A binder for this site on a Streptomyces acyl carrier protein has to cover exposed hydrophobic side chains while accommodating the polar, often acidic residues among them. Burying a leucine is generally favorable, but burying a hydroxyl or carboxylate without a partner is costly.

Target: MNGITEEVTEFLTAALRRPIGPDDDYFALGLADSLFALELVTFVEERFSFTVEVEDLDLDSFRTATRITEFVLRKTGSGRLTETHDQGA

Starting nanobody: EVKLVESGGGLVQPGGSLRLSCAASGFTLGSFFTGWYRQTPGKQRDLVADIGNDGSTIYGDSVKGRFTISRDNTKNTVYLQMNSLKPEDTAVYYCARAGLGSGRLTMYWGQGTQVTVSS

Folding the sequences together gives this model.
Amino acid sequence: MNGITEEVTEFLTAALRRPIGPDDDYFALGLADSLFALELVTFVEERFSFTVEVEDLDLDSFRTATRITEFVLRKTGSGRLTETHDQGA
Amino acid sequence: EVKLVESGGGLVQPGGSLRLSCAASGFTLGSFFTGWYRQTPGKQRDLVADIGNDGSTIYGDSVKGRFTISRDNTKNTVYLQMNSLKPEDTAVYYCARAGLGSGRLTMYWGQGTQVTVSS
Repeated sequence: MNGITEEVTEFLTAALRRPIGPDDDYFALGLADSLFALELVTFVEERFSFTVEVEDLDLDSFRTATRITEFVLRKTGSGRLTETHDQGA
Repeated sequence: EVKLVESGGGLVQPGGSLRLSCAASGFTLGSFFTGWYRQTPGKQRDLVADIGNDGSTIYGDSVKGRFTISRDNTKNTVYLQMNSLKPEDTAVYYCARAGLGSGRLTMYWGQGTQVTVSS
């Protein structure tokens, strides 16, 4: 994976005070509430320099670090300069 | 414009039940969570219950097993069923929503509704 996923998992692990893997669904596990969700989205917007829009407000996009990474790449990668190597995994 | 209106508060005897409602109006924008916080005089607001738009829930430790949060998406309303009420549940209960109102993710709060548990 890329540095986005590492950075997001580090934030989640620190904020929730437990190890959070890339595919752990912390909302389904009951670890996150609305104040945390606000903190999480704010972190993503500020760290990766974009704004979440109404169409983007879907828990599926934010419920794992992998999903957040995919979302960030879609919002910031509109220029297609940093293609991922998803087939090299 | 987002507006949250609480109802259902009141005076109840210990062991009784109340059902709070939070009706959302004036917003067609997205939301992540809607929930309930409560505040007693001289104390900070504490989480009571929260429900995500995927149905996930979390409860404050002191209300687990006694309170149930639910959502009716057709009415844009979130409910808090409060059973086995105790005097320490006496507080102002605030509906709160994490969502987009004017293009920014923020917390929206209702005006609060008083719940008093007294014999």

All structures and changes in binding are computed predictions, unconfirmed by measurement. Numbering runs sequentially along each chain rather than by an antibody scheme. Mutated residues belong to the binder, and those they contact to the target. Each variant is built on and compared with the reference, the best design so far, initially the starting nanobody.

## Asp54→Gly/Leu100→Val

Asp54 in CDR2 rests against target Leu59, and Leu100 in CDR3 against Glu53, Val54 and Leu57. The predicted interaction suffers, and the reference stays. No reliable pose emerges to explain why, though both mutations shrink contacting side chains.

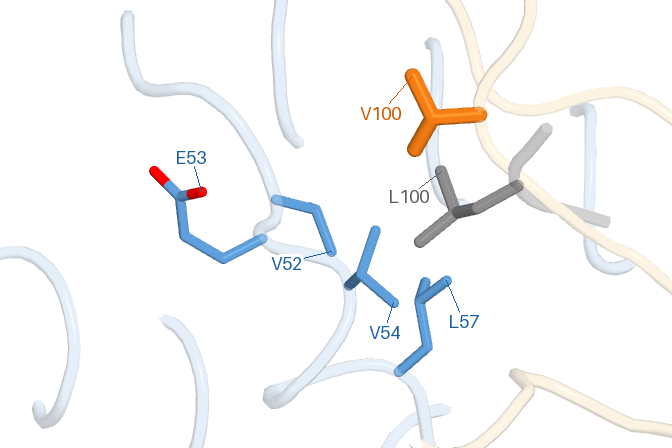
Leu100→Val near target Glu53, Val54 and Leu57, with the old side chain gray, the new one orange and target residues blue. Only one of the repeated predictions is pictured each time, with dashes for its possible hydrogen bonds; some don't hold up in repeat predictions, and the text doesn't count them.

## Asp50→Ser/Ile58→Gln

In CDR2, Asp50 hydrogen-bonds to the side chain and backbone of target Ser34, while Ile58 grazes Ala32 and Asp33. Modelled binding is weakened, and neither mutation is kept. The variant cannot be placed confidently; serine may be too short to reproduce those bonds.

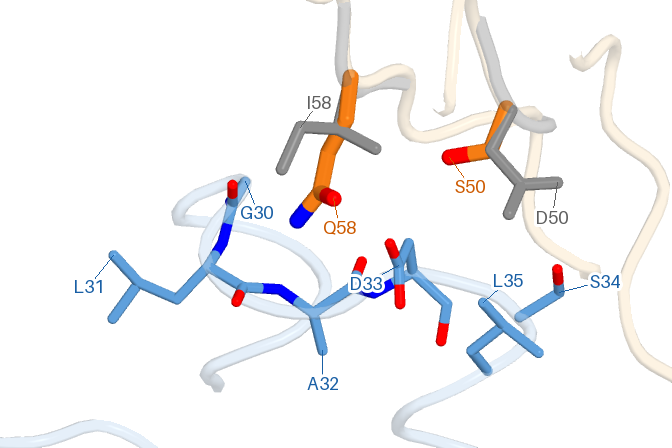
Asp50→Ser/Ile58→Gln laid onto the reference pose, near target Ala32, Asp33 and Ser34.

## Asn53→Ser/Ile58→Phe

Asn53 in CDR2 lightly touches target Leu57 and Leu59, as Ile58 does Ala32 and Asp33. This is probably a worse binder by prediction, and it is set aside. Its pose is uncertain, and such faint original contacts explain little.

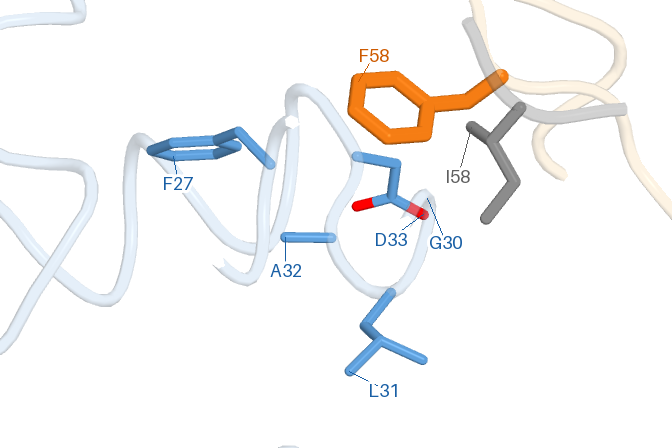
Ile58→Phe near target Phe27, Ala32 and Asp33.

## Phe32→Trp/Ala98→Leu

Phe32 in CDR1 lies against target Ala37, Val41, Leu57, Asp58, Leu59 and Phe62; Ala98 in CDR3 just reaches Ser34. With these mutations, the nanobody is expected to bind far better and becomes the reference.

Trp32 keeps all those partners but Ala37, which Leu98 now covers along with Ser34 and Leu38. Binder Ile58 gains packing, while binder Tyr37 loses its hydrogen bond to target Ser34. Leucine plausibly fills space against the helix, though the mutations are not tested separately.

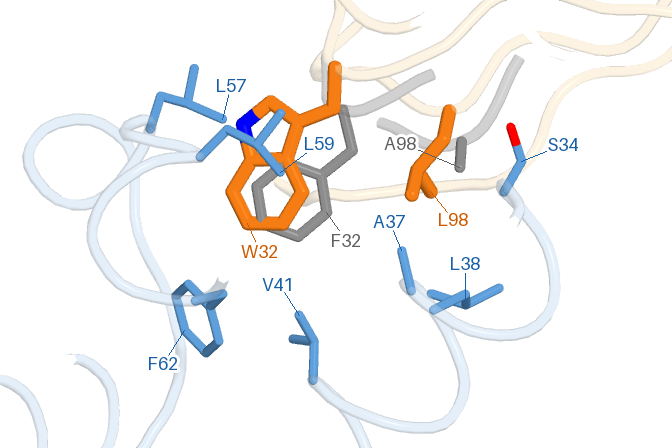
Phe32→Trp/Ala98→Leu near target Ala37, Leu38, Leu57 and Phe62.

## Leu29→Val/Asp50→Tyr

Leu29 in CDR1 contacts target Val54; Asp50 bonds to Ser34 close to the like charge of Asp33. The computed interaction suffers greatly, so the reference stands. No dependable pose is found, but tyrosine may crowd the site and break hydrogen bonds, outweighing any relief from repulsion.

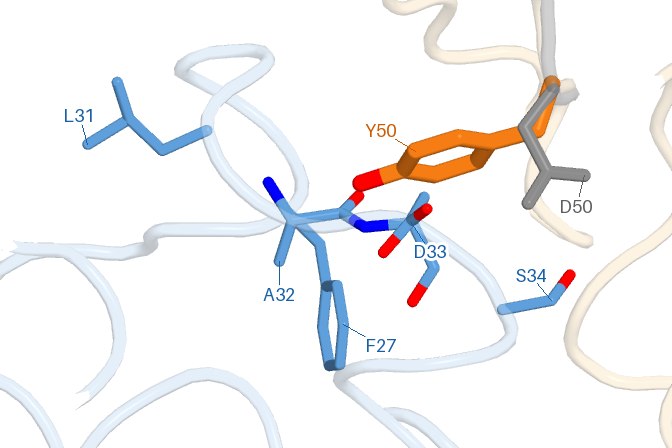
Asp50→Tyr laid onto the reference pose, near target Asp33 and Ser34.

## Ser31→Asp/Trp32→Phe

Ser31 in CDR1 has no steady partner, and Trp32 covers target Val41, Leu57, Asp58, Leu59 and Phe62. Predicted binding is strengthened, and both mutations carry forward.

Asp31 brushes Leu57, and Phe32 keeps all those contacts except Val41. Binder Tyr37 regains its bond to target Ser34, and binder Asn53 bonds to the backbone of target Leu57. Tryptophan appears dispensable, which suggests, without proving, that Leu98 drives the earlier gain.

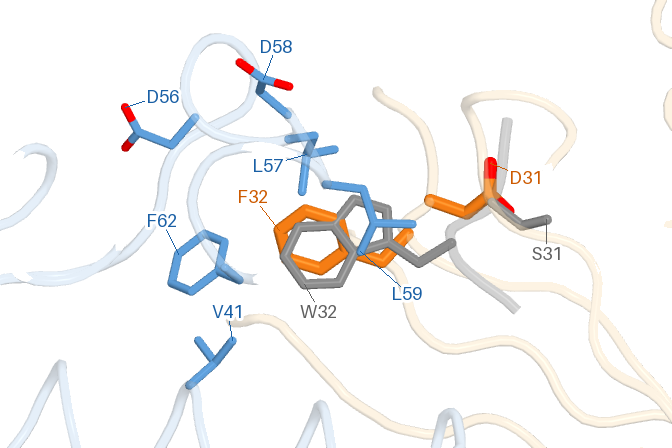
Ser31→Asp/Trp32→Phe near target Leu57, Leu59 and Phe62.

## Leu29→Thr/Asp54→Asn

Leu29 meets target Val54; Asp54 rests on Leu59 and forms a salt bridge with Arg63, near the like-charged Asp60. The prediction points to a worse binder, which is dropped.

Thr29 retains Val54, while Asn54 trades the salt bridge for a hydrogen bond to Asp60, possibly a poor exchange. The bridge from binder Arg104 to target Glu45 also disappears.

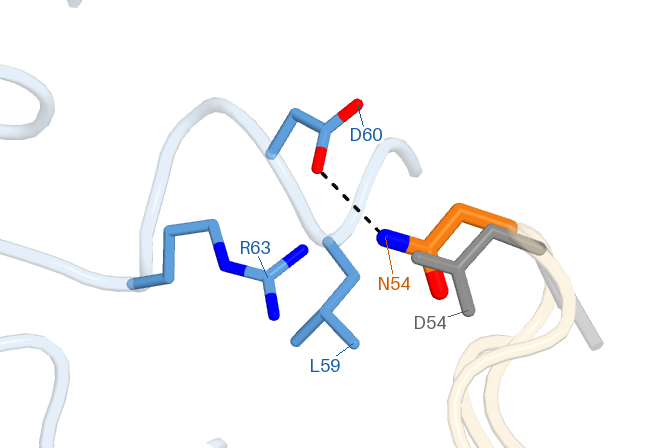
Asp54→Asn near target Leu59, Asp60 and Arg63.

## Leu98→Ser/Met107→Asn

In CDR3, Leu98 covers target Ser34, Ala37 and Leu38, and Met107 covers Ser34 and Leu35. With these mutations, the nanobody is expected to bind far worse, and the reference holds. The pose is unresolved, but smaller polar side chains probably cover this largely hydrophobic helix poorly.

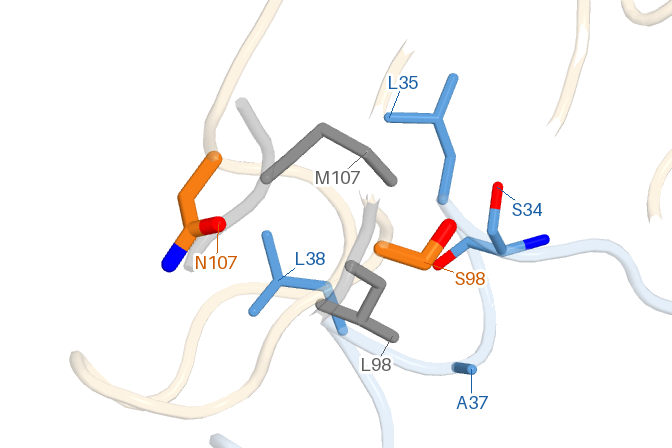
Leu98→Ser/Met107→Asn laid onto the reference pose, near target Ser34, Leu35, Ala37 and Leu38.

## Asp31→Ala/Gly52→Pro

Asp31 grazes target Leu57, and Gly52 in CDR2 grazes Leu59. The modelled interaction benefits, making this the reference.

Ala31 has no steady contact, whereas Pro52 settles against Leu59. Proline may add packing and stiffen the loop, and removing a negative charge may suit an acidic target. The gain comes despite lost contacts from binder Arg104 and Trp109 to target Glu45 and Leu35, respectively.

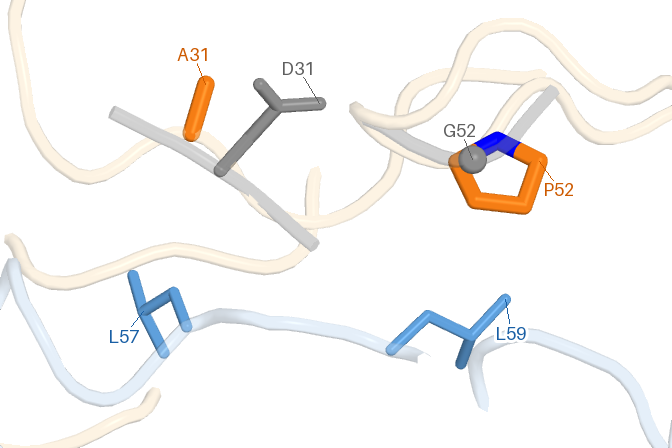
Asp31→Ala/Gly52→Pro near target Leu57 and Leu59.

## Phe32→Glu/Asn53→Met

Phe32 sits against target Leu57, Asp58, Leu59 and Phe62, and Asn53 bonds to the Leu57 backbone. Computed binding is greatly weakened, and neither mutation is kept.

Glu32 finds no steady partner, and Met53 only skims Leu57 and Leu59. A carboxylate likely suits this hydrophobic, acid-edged patch badly, and methionine cannot replace the amide's hydrogen bond.

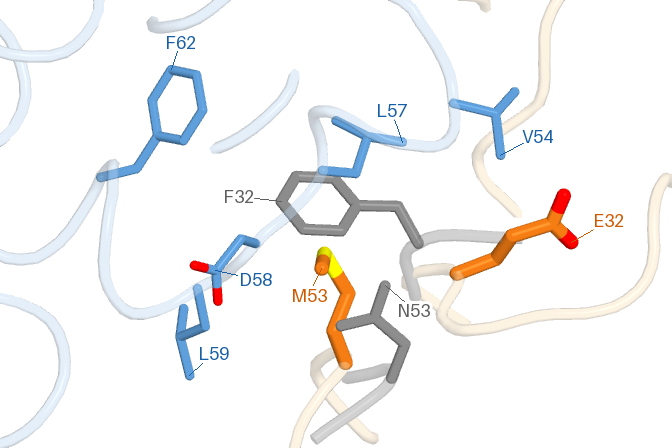
Phe32→Glu/Asn53→Met near target Leu57, Asp58, Leu59 and Phe62.

## Gly30→Ser/Phe32→Leu

Gly30 in CDR1 brushes target Val54 and Leu57; Phe32 spans Leu57 through Leu59 and reaches Phe62. This is predicted to be a worse binder, so the reference remains.

Ser30 keeps the light contacts, but Leu32 misses Phe62, and binder Asp50 loses packing against target Ser34. An aromatic ring may provide reach that leucine lacks.

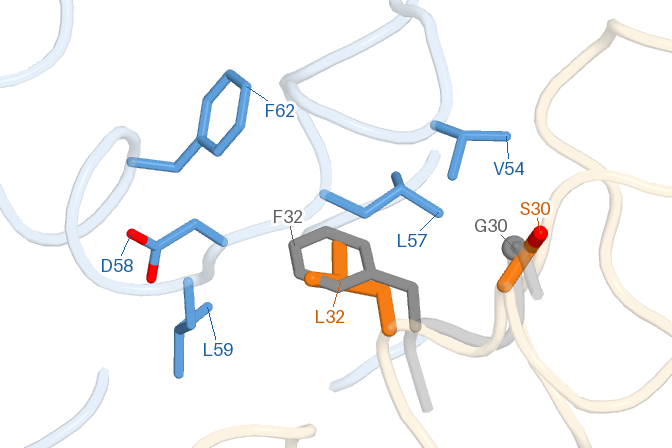
Gly30→Ser/Phe32→Leu near target Val54, Leu57 and Phe62.

## Asn53→Gly/Leu105→Val

Asn53 holds the backbone of target Leu57, while Leu105 in CDR3 lies on Leu38 and Val41. Once mutated, the nanobody is expected to bind far worse and is set aside.

Gly53 loses the hydrogen bond. Val105 adds Val52 and Leu57, but binder Phe32 leaves target Leu57 and Leu59, suggesting an unfavorable shift of the interface.

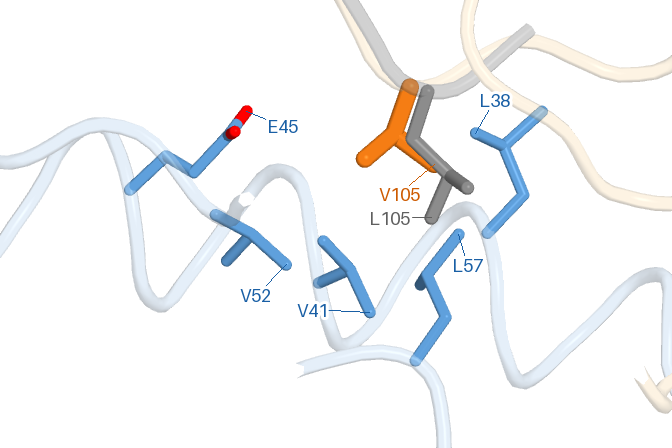
Leu105→Val near target Leu38, Val41, Val52 and Leu57.

## Phe32→Leu/Met107→Glu

Phe32 covers target Leu57 through Leu59 and Phe62; Met107 meets Ser34 and Leu35. The predicted interaction suffers greatly, leaving the reference unchanged.

Leu32 again misses Phe62, and Glu107 lies against Leu35 and Leu38. The loss exceeds that of the other Leu32 variant, plausibly because a charge now sits against two leucines.

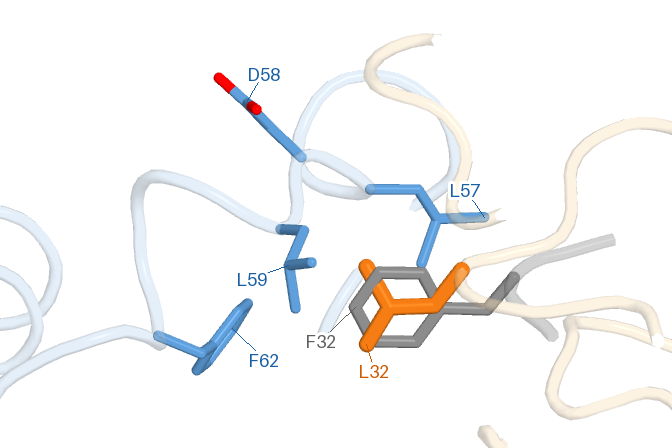
Phe32→Leu near target Leu57, Asp58, Leu59 and Phe62.

## Asn53→Tyr/Leu98→Asn

Asn53 bonds to target Leu57, and Leu98 contacts Ser34, Ala37 and Leu38. Modelled binding is sharply weakened, and the variant is dropped. Without a trustworthy pose, losing the backbone bond and helix packing is only a likely explanation.

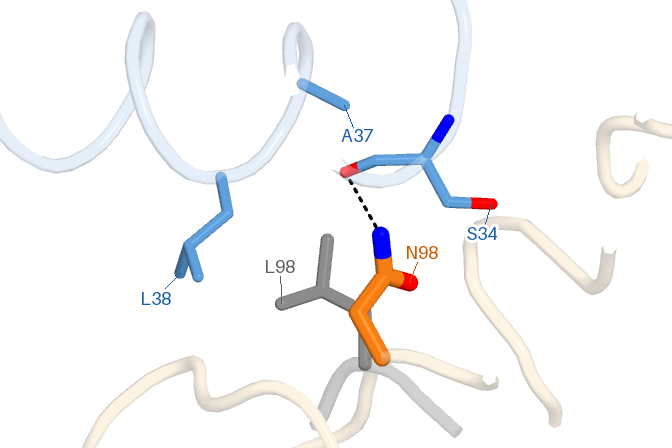
Leu98→Asn near target Ser34, Ala37 and Leu38.

## Leu29→Trp/Asn53→Val

Leu29 now only grazes target Val54, while Asn53 bonds to Leu57. The prediction indicates a far worse binder, and the reference stays.

Trp29 also only grazes Val54, and Val53 merely skims Leu57 and Leu59. The missing hydrogen bond is a plausible cause, although tryptophan's bulk may contribute.

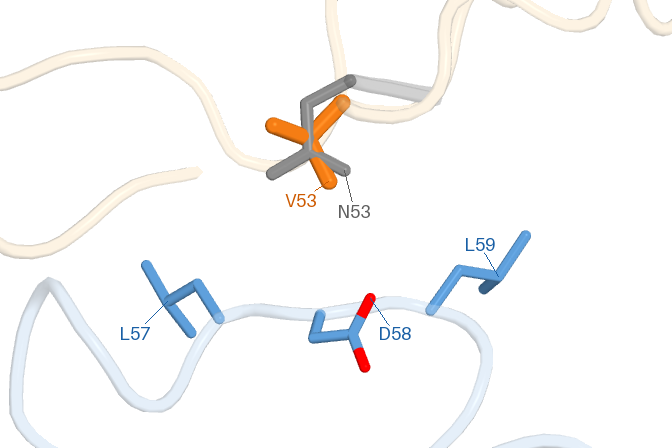
Asn53→Val near target Leu57, Asp58 and Leu59.

## Leu98→Met/Leu105→Ile

Leu98 lies against target Ser34, Ala37 and Leu38, and Leu105 against Leu38 and Val41. With both mutations, the nanobody is expected to bind far worse, so neither is kept.

Met98 loses Ser34, while Ile105 adds Leu57 and binder Asn53 gains a bond to the target Leu59 backbone. These contacts hardly explain so large a loss; side-chain shape may matter.

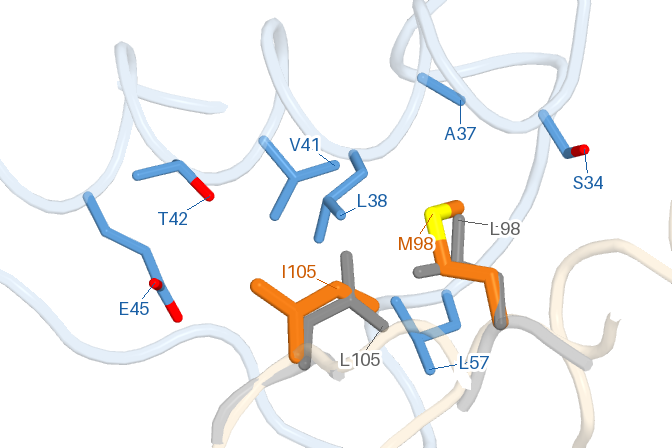
Leu98→Met/Leu105→Ile near target Ser34, Ala37, Leu38 and Val41.

## What the target asks of a binder

The best design comes from the Asp31→Ala/Gly52→Pro variant. It differs from the start by Ser31→Ala/Gly52→Pro/Ala98→Leu and is predicted to bind far better, with a confidently modelled interface.

Final nanobody: EVKLVESGGGLVQPGGSLRLSCAASGFTLGAFFTGWYRQTPGKQRDLVADIPNDGSTIYGDSVKGRFTISRDNTKNTVYLQMNSLKPEDTAVYYCARLGLGSGRLTMYWGQGTQVTVSS

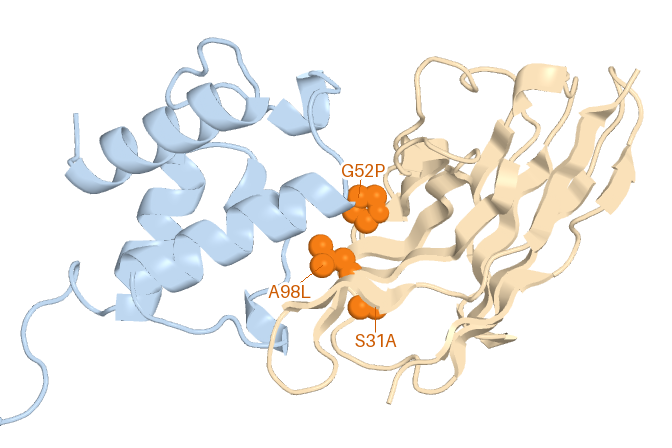
The final complex, with the target pale blue, the binder pale orange and side chains differing from the start as orange spheres.

The predictions favor hydrophobic cover for the target helix from Ser34 to Val41, supplied by binder Leu98, Leu105 and Met107. They also favor an aromatic ring at binder position 32 reaching target Phe62. Binder Phe33 and Pro52 cover target Leu59, and binder Leu100 covers target Val54 and Leu57.

The favored polar contacts join binder Asp50 and Tyr37 to target Ser34, binder Asn53 to the target Leu57 backbone, and binder Asp54 to target Arg63.

Because mutations come in pairs, preferences at single positions remain inferences. On the binder, the predictions argue against acidic residues at 32 or 107, small polar ones at 98, and replacing Asp50, Asn53 or Asp54. Even conservative swaps at 98 and 105 fare badly together.